Q: How does a small helical binder hold a surface where exposed hydrophobic side chains lie among acidic ones, so that covering the former risks taking water away from the latter? The target is a peptidase S74 domain-containing protein from Enterococcus rivorum.

Target sequence: MNIEYGIFDAKGFTKHPTIGFDKEYIALEDLLNVDHLSITLDDILRDIKLVEDKHSLIQKIGSERSLAEITENQVTIYDLFEDMVDEEDVYPLVILSLEQFKTIVLNWKQKREELIKLIDND

Starting binder, 88 residues: SVRIDFLILIILALAEGDEEAFEEAREYKEILEIILEEMEADGEGDSTHGRFIRARIEEYAELIERYEEEGEDFDFPAFAAELERRRQ

Predicted structure:
């Protein structure tokens, strides 16, 4: 799994950090590039903690097209559009351990905060 | 290219003259409406994710309405700025 951090910079939009993955992880990429206002990385981390602490067996959270199902043993991320688009356009299923998913989210949160500071100081 | 907010991608494509992006926005909104109806039927309409989907449907609806009204006069930077202000 290759992870690439970047900055989205387009006319009319505020610059914001982005996270990129290899093609097989596009559902994860879609999930983690949420708007960070209506759904945040802290919302995802809260759901992970509820499962880790056994307050919930499963938590569900998603972007507009990707849904994560979070359990203590695994996280699955899939395409909500899978029944409504051509098969060739369906996002591949992503399967991670809870620990892998948590690490990715924590590292992304830290990197996002660093990149926001760079944007603001520029 | 990184998978970012699809509405932003639609706005950028329309600004470059890609008229097919408008039909993609209509189709995308219809799909989201079906998903929200299914979530509401399952009691998830007021969840964090359900409220997010509803907000996105409203944003697509606003883009579609204003683009249909303004056509070539559509002010993409102004719409983008308003969208970002609304999301705060």
């Amino acid at each position: 799994m290759n992870i690439e951090y970047g900055i989205f910079d387009a006319k009319g939009f505020t610059k914001h950090p982005t996270i990129g993955f290899d093609k097989e992880y596009i559902a994860l990429e879609d999930l983690l590039n949420v708007d960070h206002l209506s759904i945040t990385l802290d919302d995802i981390l809260r759901d992970i903690k509820l499962v880790e602490d056994k307050h919930s067996l499963i938590q569900k959270i998603g972007s507009e097209r990707s849904l994560a199902e979070i359990t203590e043993n695994q996280v699955t991320i899939y395409d909500l559009f899978e029944d409504m688009v051509d098969e060739e356009d369906v996002y591949p299923l992503v399967i991670l351990s809870l620990e892998q998913f948590k690490t990715i989210v924590l590292n992304w949160k830290q990197k996002r905060e660093e990149l926001i500071k760079l944007i603001d100081n520029d | 290219s990184v998978r970012i907010d699809f509405l932003i991608l639609i706005i950028l494509a329309l600004a470059e003259g890609d008229e097919e992006a408008f039909e993609e926005a209509r189709e995308y909104k219809e799909i989201l409406e079906i998903i929200l109806e299914e979530m509401e039927a399952d009691g998830e309409g007021d969840s964090t994710h359900g409220r997010f989907i509803r907000a996105r449907i409203e944003e697509y609806a606003e883009l579609i309405e204003r683009y249909e009204e303004e056509g070539e006069d559509f002010d993409f930077p102004a719409f983008a700025a308003e969208l970002e202000r609304r999301r705060q």

A: It has to match nonpolar surface while leaving charged groups either solvated or paired. Every structure and outcome here is computed, and none comes from an experiment. Each round is compared with the incumbent, the best design so far.

Q: The first round changes binder Thr48 to Leu in helix 3. What happens?

A: The edit is predicted to be tolerated. Thr only grazes target Ser38, Ile39 and Asp43, while the longer Leu rests against Ile39 and Asp43. The closer fit brings no clear benefit, so the starting design remains the incumbent.

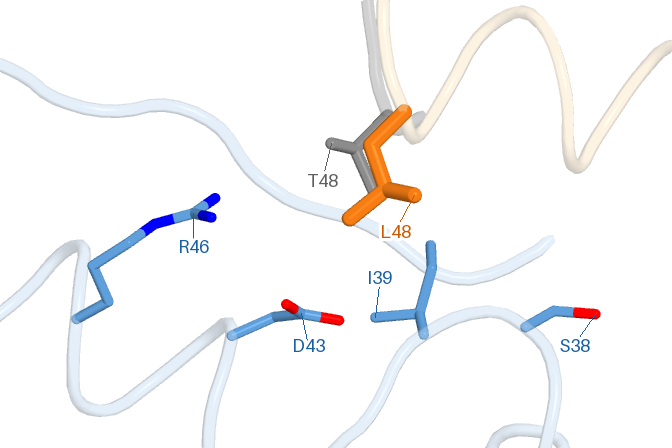
Thr48 to Leu near target Ser38, Ile39 and Asp43, with the old side chain gray, the new one orange and target residues blue. Throughout, dashed lines are the polar contacts of just the one model drawn; the text goes by what most predictions agree on, which may be fewer bonds.

Q: What about Ile11 to Leu, Ile31 to Lys, Ala41 to Arg and Phe52 to Gln together?

A: The set is predicted to be neutral and is dropped. Leu11 still meets target Phe13, and position 41 makes no lasting contact either way. Lys31 keeps target Phe81 and Met84 and adds Val85, plausibly using its hydrocarbon stem. Gln52 gives up target Ser63 and Glu64 but hydrogen-bonds to the Ser38 backbone.

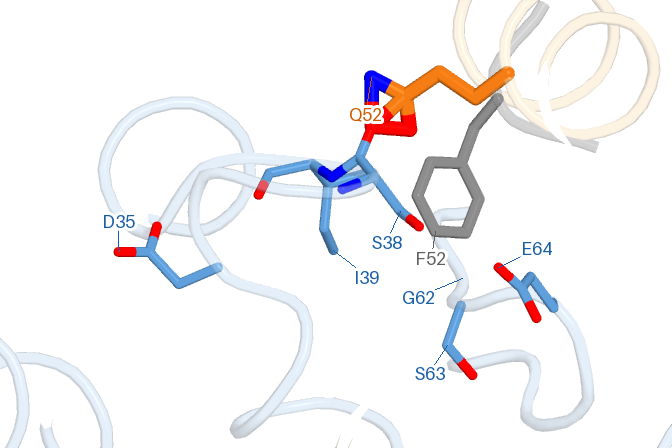
Phe52 to Gln with target Ser38, Ile39, Ser63 and Glu64.

Q: And Ser1 to Pro at the N-terminus, with Leu32 to Lys in helix 2?

A: No real change is predicted, and neither edit stays. Position 1 just brushes target Glu29 in both forms. Lys32 gains a salt bridge to target Glu64 but loses Leu's contact with Phe81, so charge pairing may simply offset lost hydrophobic burial.

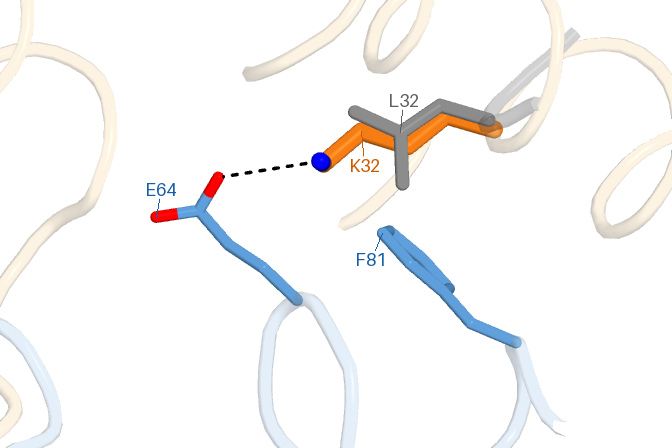
Leu32 to Lys with target Glu64 and Phe81.

Q: How does Ile11 to Leu, in helix 1, fare alone?

A: It is tolerated in the prediction, leaving the incumbent in place. Both isomers lie against target Phe13, whose ring seems indifferent to where this side chain branches.

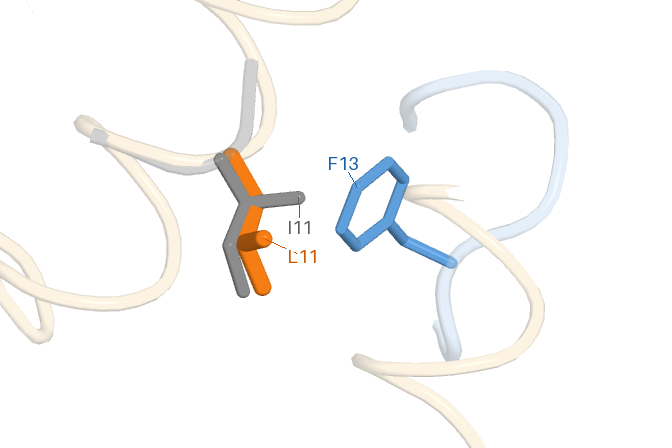
Ile11 to Leu beside target Phe13.

Q: Next come Glu38 to Arg in helix 2 and Phe52 to Leu in helix 3. The result?

A: A predicted gain, and both edits enter the incumbent. Binder Glu38 has no stable partner, whereas Arg forms a salt bridge with target Asp83. Leu52 keeps target Ser38, Ile39 and Ser63 while releasing Glu64. Either charge pairing or a better-fitting hydrophobe could be responsible, and this round cannot separate them.

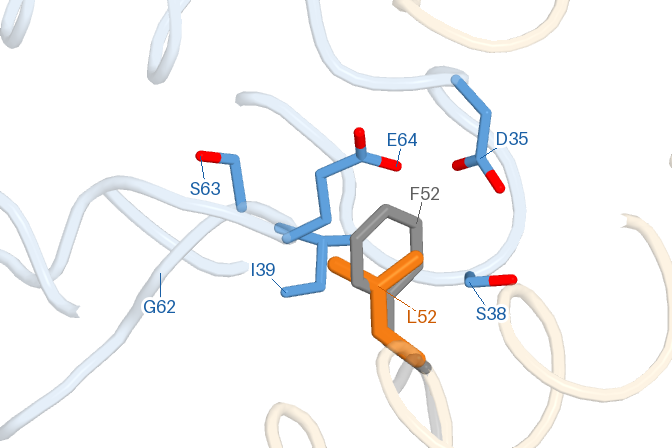
Phe52 to Leu with target Ser38, Ile39, Ser63 and Glu64.

Q: What does Arg3 to Lys do in the N-terminal loop?

A: It is predicted to be tolerated and is not kept. Arg has a salt bridge to target Asp30, a hydrogen bond to Tyr91 and backbone bonds to Glu29 and Asn33, but sits near the like-charged target Arg65. Lys abandons these and lies against target Thr18, Ile19 and Glu29, suggesting that the loop has comparable alternative positions.

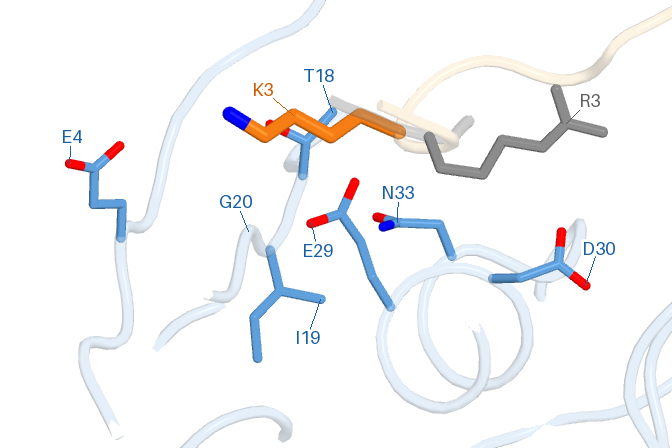
Arg3 to Lys with target Thr18, Ile19, Glu29, Asp30 and Asn33.

Q: Suppose Arg3 to Lys comes with Ile8 to Leu, Leu12 to Val and Ile31 to Lys?

A: That combination is predicted to be advantageous, and all four edits carry forward. Lys3 meets target Thr18 and Glu29, while binder Val2 takes over the backbone bonds to target Glu29 and Asn33. Lys31 again adds target Val85. Helix 1 actually touches less: Leu8 only skims target Phe8, Phe13 and His16, and Val12 retains just Phe13. The rearranged loop may help, but no single edit can claim the gain.

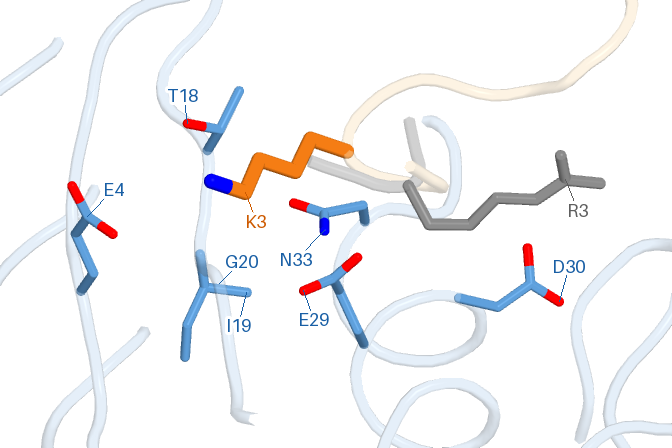
Arg3 to Lys with target Thr18, Glu29, Asp30 and Asn33.

Q: Now Arg56 to Leu, in helix 3?

A: This is predicted to be damaging, so Arg stays. Arg56 forms salt bridges with target Asp35 and Glu64. Leu touches target Leu37 and Glu64 but cannot compensate a negative charge, which probably leaves these carboxylates partly covered and unpaired.

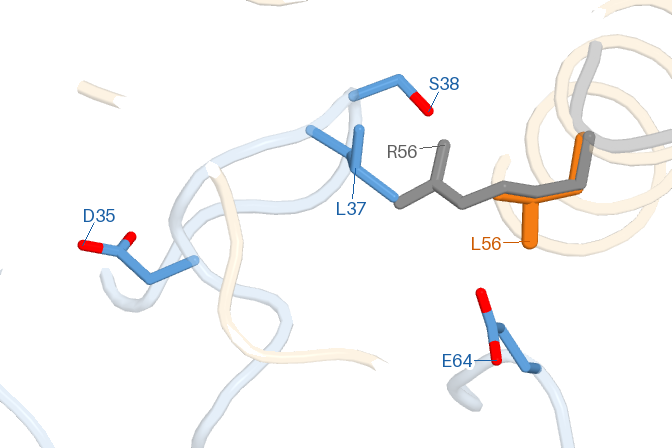
Arg56 to Leu with target Asp35, Leu37 and Glu64.

Q: What follows from Tyr28 to Phe, Leu32 to His, Ile53 to Tyr and Phe76 to Arg?

A: A large predicted loss, and the set is discarded. Phe28 keeps target Phe81 but loses Glu64, while His32 loses Phe81. His32 and Tyr53 hydrogen-bond to the target Glu64 backbone, and position 76 remains marginal to target Phe13. Binder Val2 also loses its backbone bonds. Crowding around Glu64 is one possible cause, though the blame cannot be assigned.

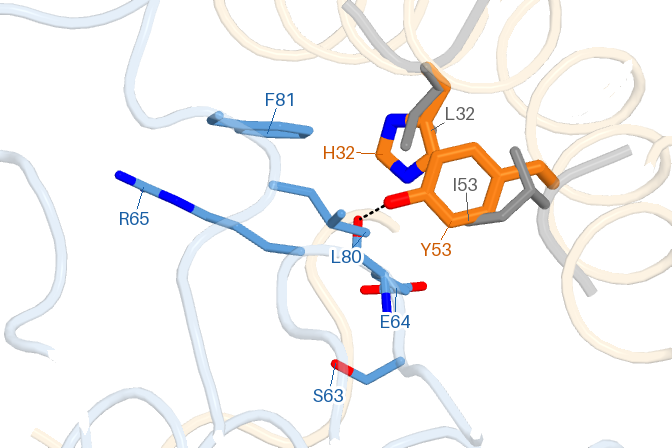
Ile53 to Tyr and Leu32 to His with target Glu64, Arg65 and Phe81.

Q: And Lys29 to His, in helix 2?

A: The prediction is a gain, and His29 joins the incumbent. Neither side chain holds a contact with the target, so direct contacts do not explain it. The effect may be indirect: neighboring binder Tyr28 leaves target Glu64 and hydrogen-bonds to Arg65, and binder Asp5 gains a backbone-to-backbone bond with target Asn33.

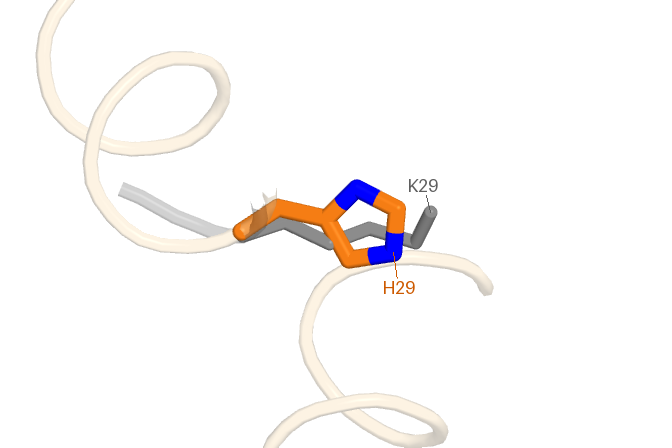
Lys29 to His, with no target residue close enough to be drawn.

Q: How about Val2 to Tyr with Tyr28 to Gln?

A: The pair is predicted to be tolerated, without displacing the incumbent. Tyr2 keeps target Ile26 but loses Asp30 and the backbone bonds to Glu29 and Asn33. Gln28 stays against target Phe81 and switches its hydrogen bond from Arg65 to Glu64, so an aromatic ring appears optional there.

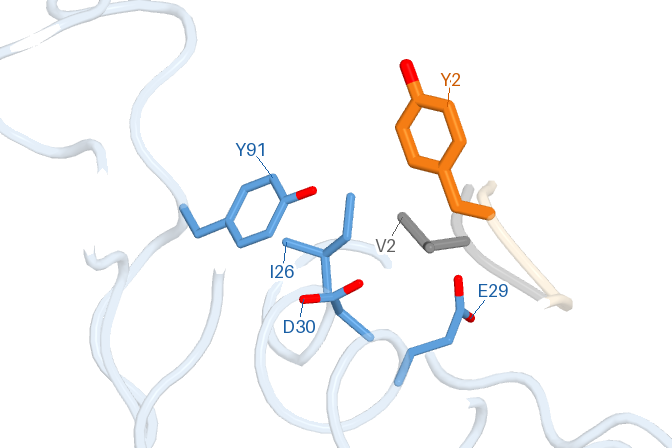
Val2 to Tyr with target Ile26, Glu29 and Asp30.

Q: Then Val2 to Asn, Leu32 to Trp, Leu52 to Glu and Arg87 to Tyr?

A: Together they are predicted to be severely damaging, and none is kept. Asn2 retains only the backbone bond to target Asn33, while Trp32 meets target Glu64 and Phe81 as Leu does. Glu52 keeps target Ser38 and Ile39 but loses Glu64. Tyr87, in helix 4, keeps target Leu37 but forfeits Arg's salt bridge to Asp35. Adding negative charge and removing positive charge plausibly suits this acidic surface poorly.

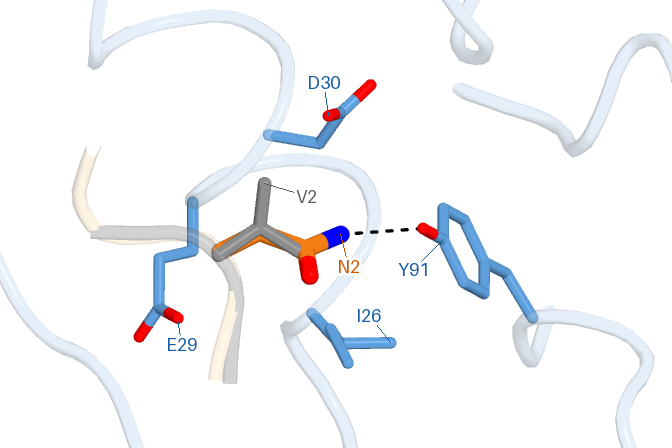
Val2 to Asn with target Ile26, Glu29 and Asp30.

Q: What of Tyr28 to Arg with Thr48 to Ser?

A: These come out neutral in the prediction, so the incumbent stands. Arg28 keeps target Phe81 and pairs with Glu64, but nearby Arg65 may cancel the benefit through repulsion. Ser48, lacking Thr's methyl group, hardly reaches target Ile39.

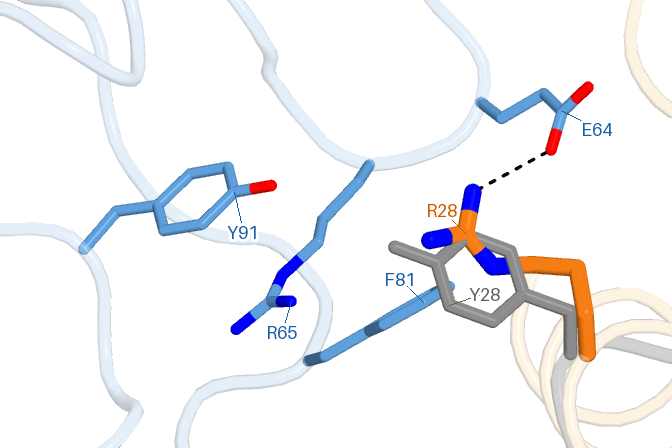
Tyr28 to Arg with target Glu64, Arg65 and Phe81.

Q: What happens with Arg56 to Ile?

A: A predicted loss, and the edit is rejected. Ile still touches target Glu64, but the salt bridges to it and to Asp35 are gone. Since Leu fares similarly, missing charge is a likelier cause than a particular hydrophobic shape.

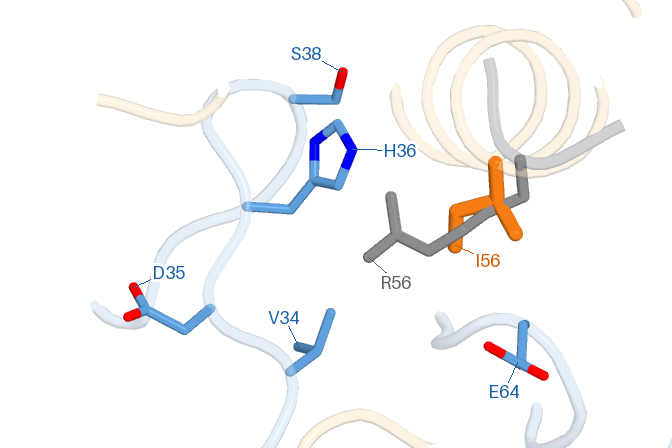
Arg56 to Ile with target Asp35 and Glu64.

Q: And Val2 to Ala, Lys3 to Arg, Ala15 to Gly and Leu52 to Asp?

A: The predicted loss is large, so the incumbent is unchanged. Ala2 shifts to target Thr18, and Arg3 takes back the backbone bonds to target Glu29 and Asn33. Gly15 loses target Phe13 and may weaken helix 1. Asp52 hydrogen-bonds to target Ser38 but leaves Ile39 and Glu64. An acid at binder position 52 is again suspect, though never tested alone.

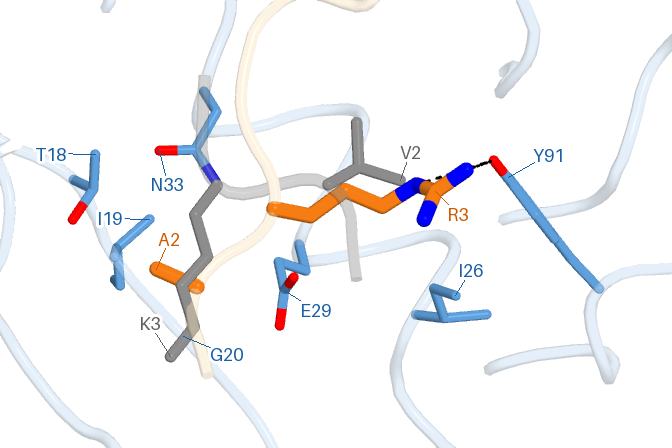
Lys3 to Arg and Val2 to Ala with target Thr18, Ile26, Glu29 and Asn33.

Q: What if binder Arg38 goes back to Glu?

A: The reversal is predicted to be tolerated, though Arg stays in the incumbent. The salt bridge with target Asp83 disappears at no clear cost, perhaps because water competes for it. This hints that Leu52 matters more in their joint gain, although the surrounding sequence now differs.

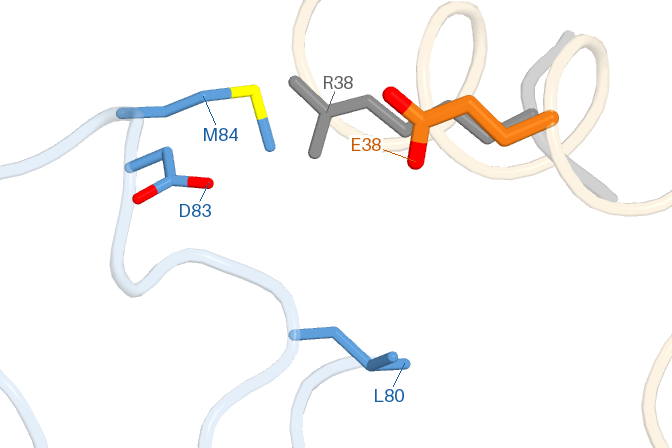
Arg38 to Glu with target Leu80, Asp83 and Met84.

Q: And Lys3 to Asn?

A: The prediction shows no appreciable change, and Lys is retained. Both side chains rest on target Thr18, so this loop position seems not to need a positive charge.

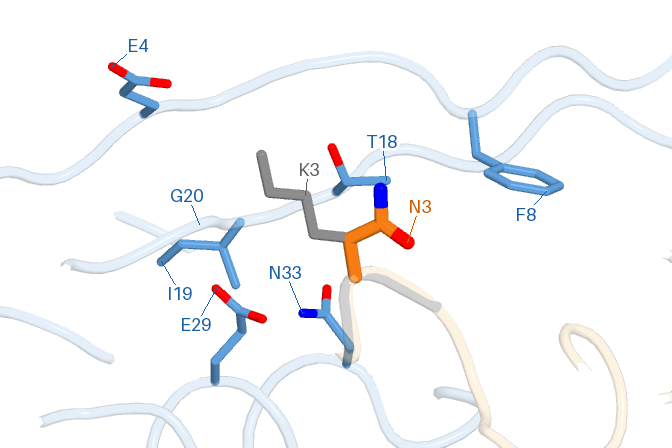
Lys3 to Asn with target Thr18, Glu29 and Asn33.

Q: How do Val12 to His, Tyr28 to Trp, Thr48 to Asn and Phe76 to Ile fare?

A: They are predicted to be damaging and are set aside. His12 keeps target Phe13 but loses the Phe8 and Ala10 contacts that Val has in this incumbent. Trp28 lies against target Arg65 and Phe81 and hydrogen-bonds to Glu64. Asn48 loosens from target Ile39, and Ile76 loses a faint touch on Phe13. Poorer hydrophobic coverage may explain the loss, but no edit is isolated.

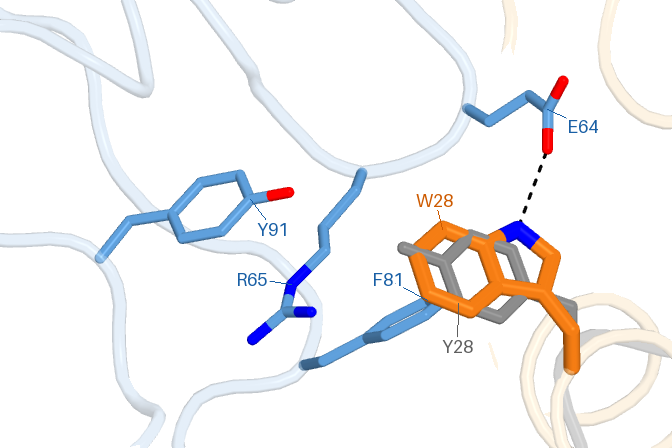
Tyr28 to Trp with target Glu64, Arg65 and Phe81.

Q: Which design is best overall?

A: The one completed by Lys29 to His, which also carries Arg3 to Lys, Ile8 to Leu, Leu12 to Val, Ile31 to Lys, Glu38 to Arg and Phe52 to Leu. It is a large predicted gain over the start, with a confidently modelled interface.

Final binder: SVKIDFLLLIIVALAEGDEEAFEEAREYHEKLEIILERMEADGEGDSTHGRLIRARIEEYAELIERYEEEGEDFDFPAFAAELERRRQ

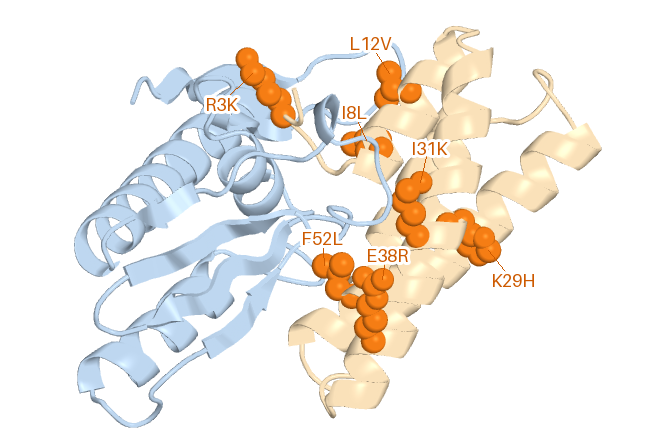
The final complex, with the target pale blue, the binder pale orange and side chains that differ from the start as orange spheres.

Q: So what does this target want from a binder?

A: The predictions favor nonpolar cover for its hydrophobic patches and a positive partner between its acids. Binder Leu8, Ile11, Val12 and Ala15 gather around target Phe13. Binder Tyr28, Leu32, Ile34, Ile35 and the stem of Lys31 cover target Phe81 and Met84, though several of these positions are never varied alone. The clearest preference is for binder Arg56, bridging target Asp35 and Glu64, with binder Arg87 also pairing with Asp35. Binder position 52, against target Ser38 and Ile39, appears best served by Leu.

Binder positions 3, 38 and 48 look more permissive, as does position 28, where Gln and Arg also reach target Phe81. His is favored over Lys at binder position 29, for reasons that remain unclear. The predictions argue against aliphatic replacements for Arg56 and, less directly, against acids at position 52 or changes that uncover the target's aromatic rings.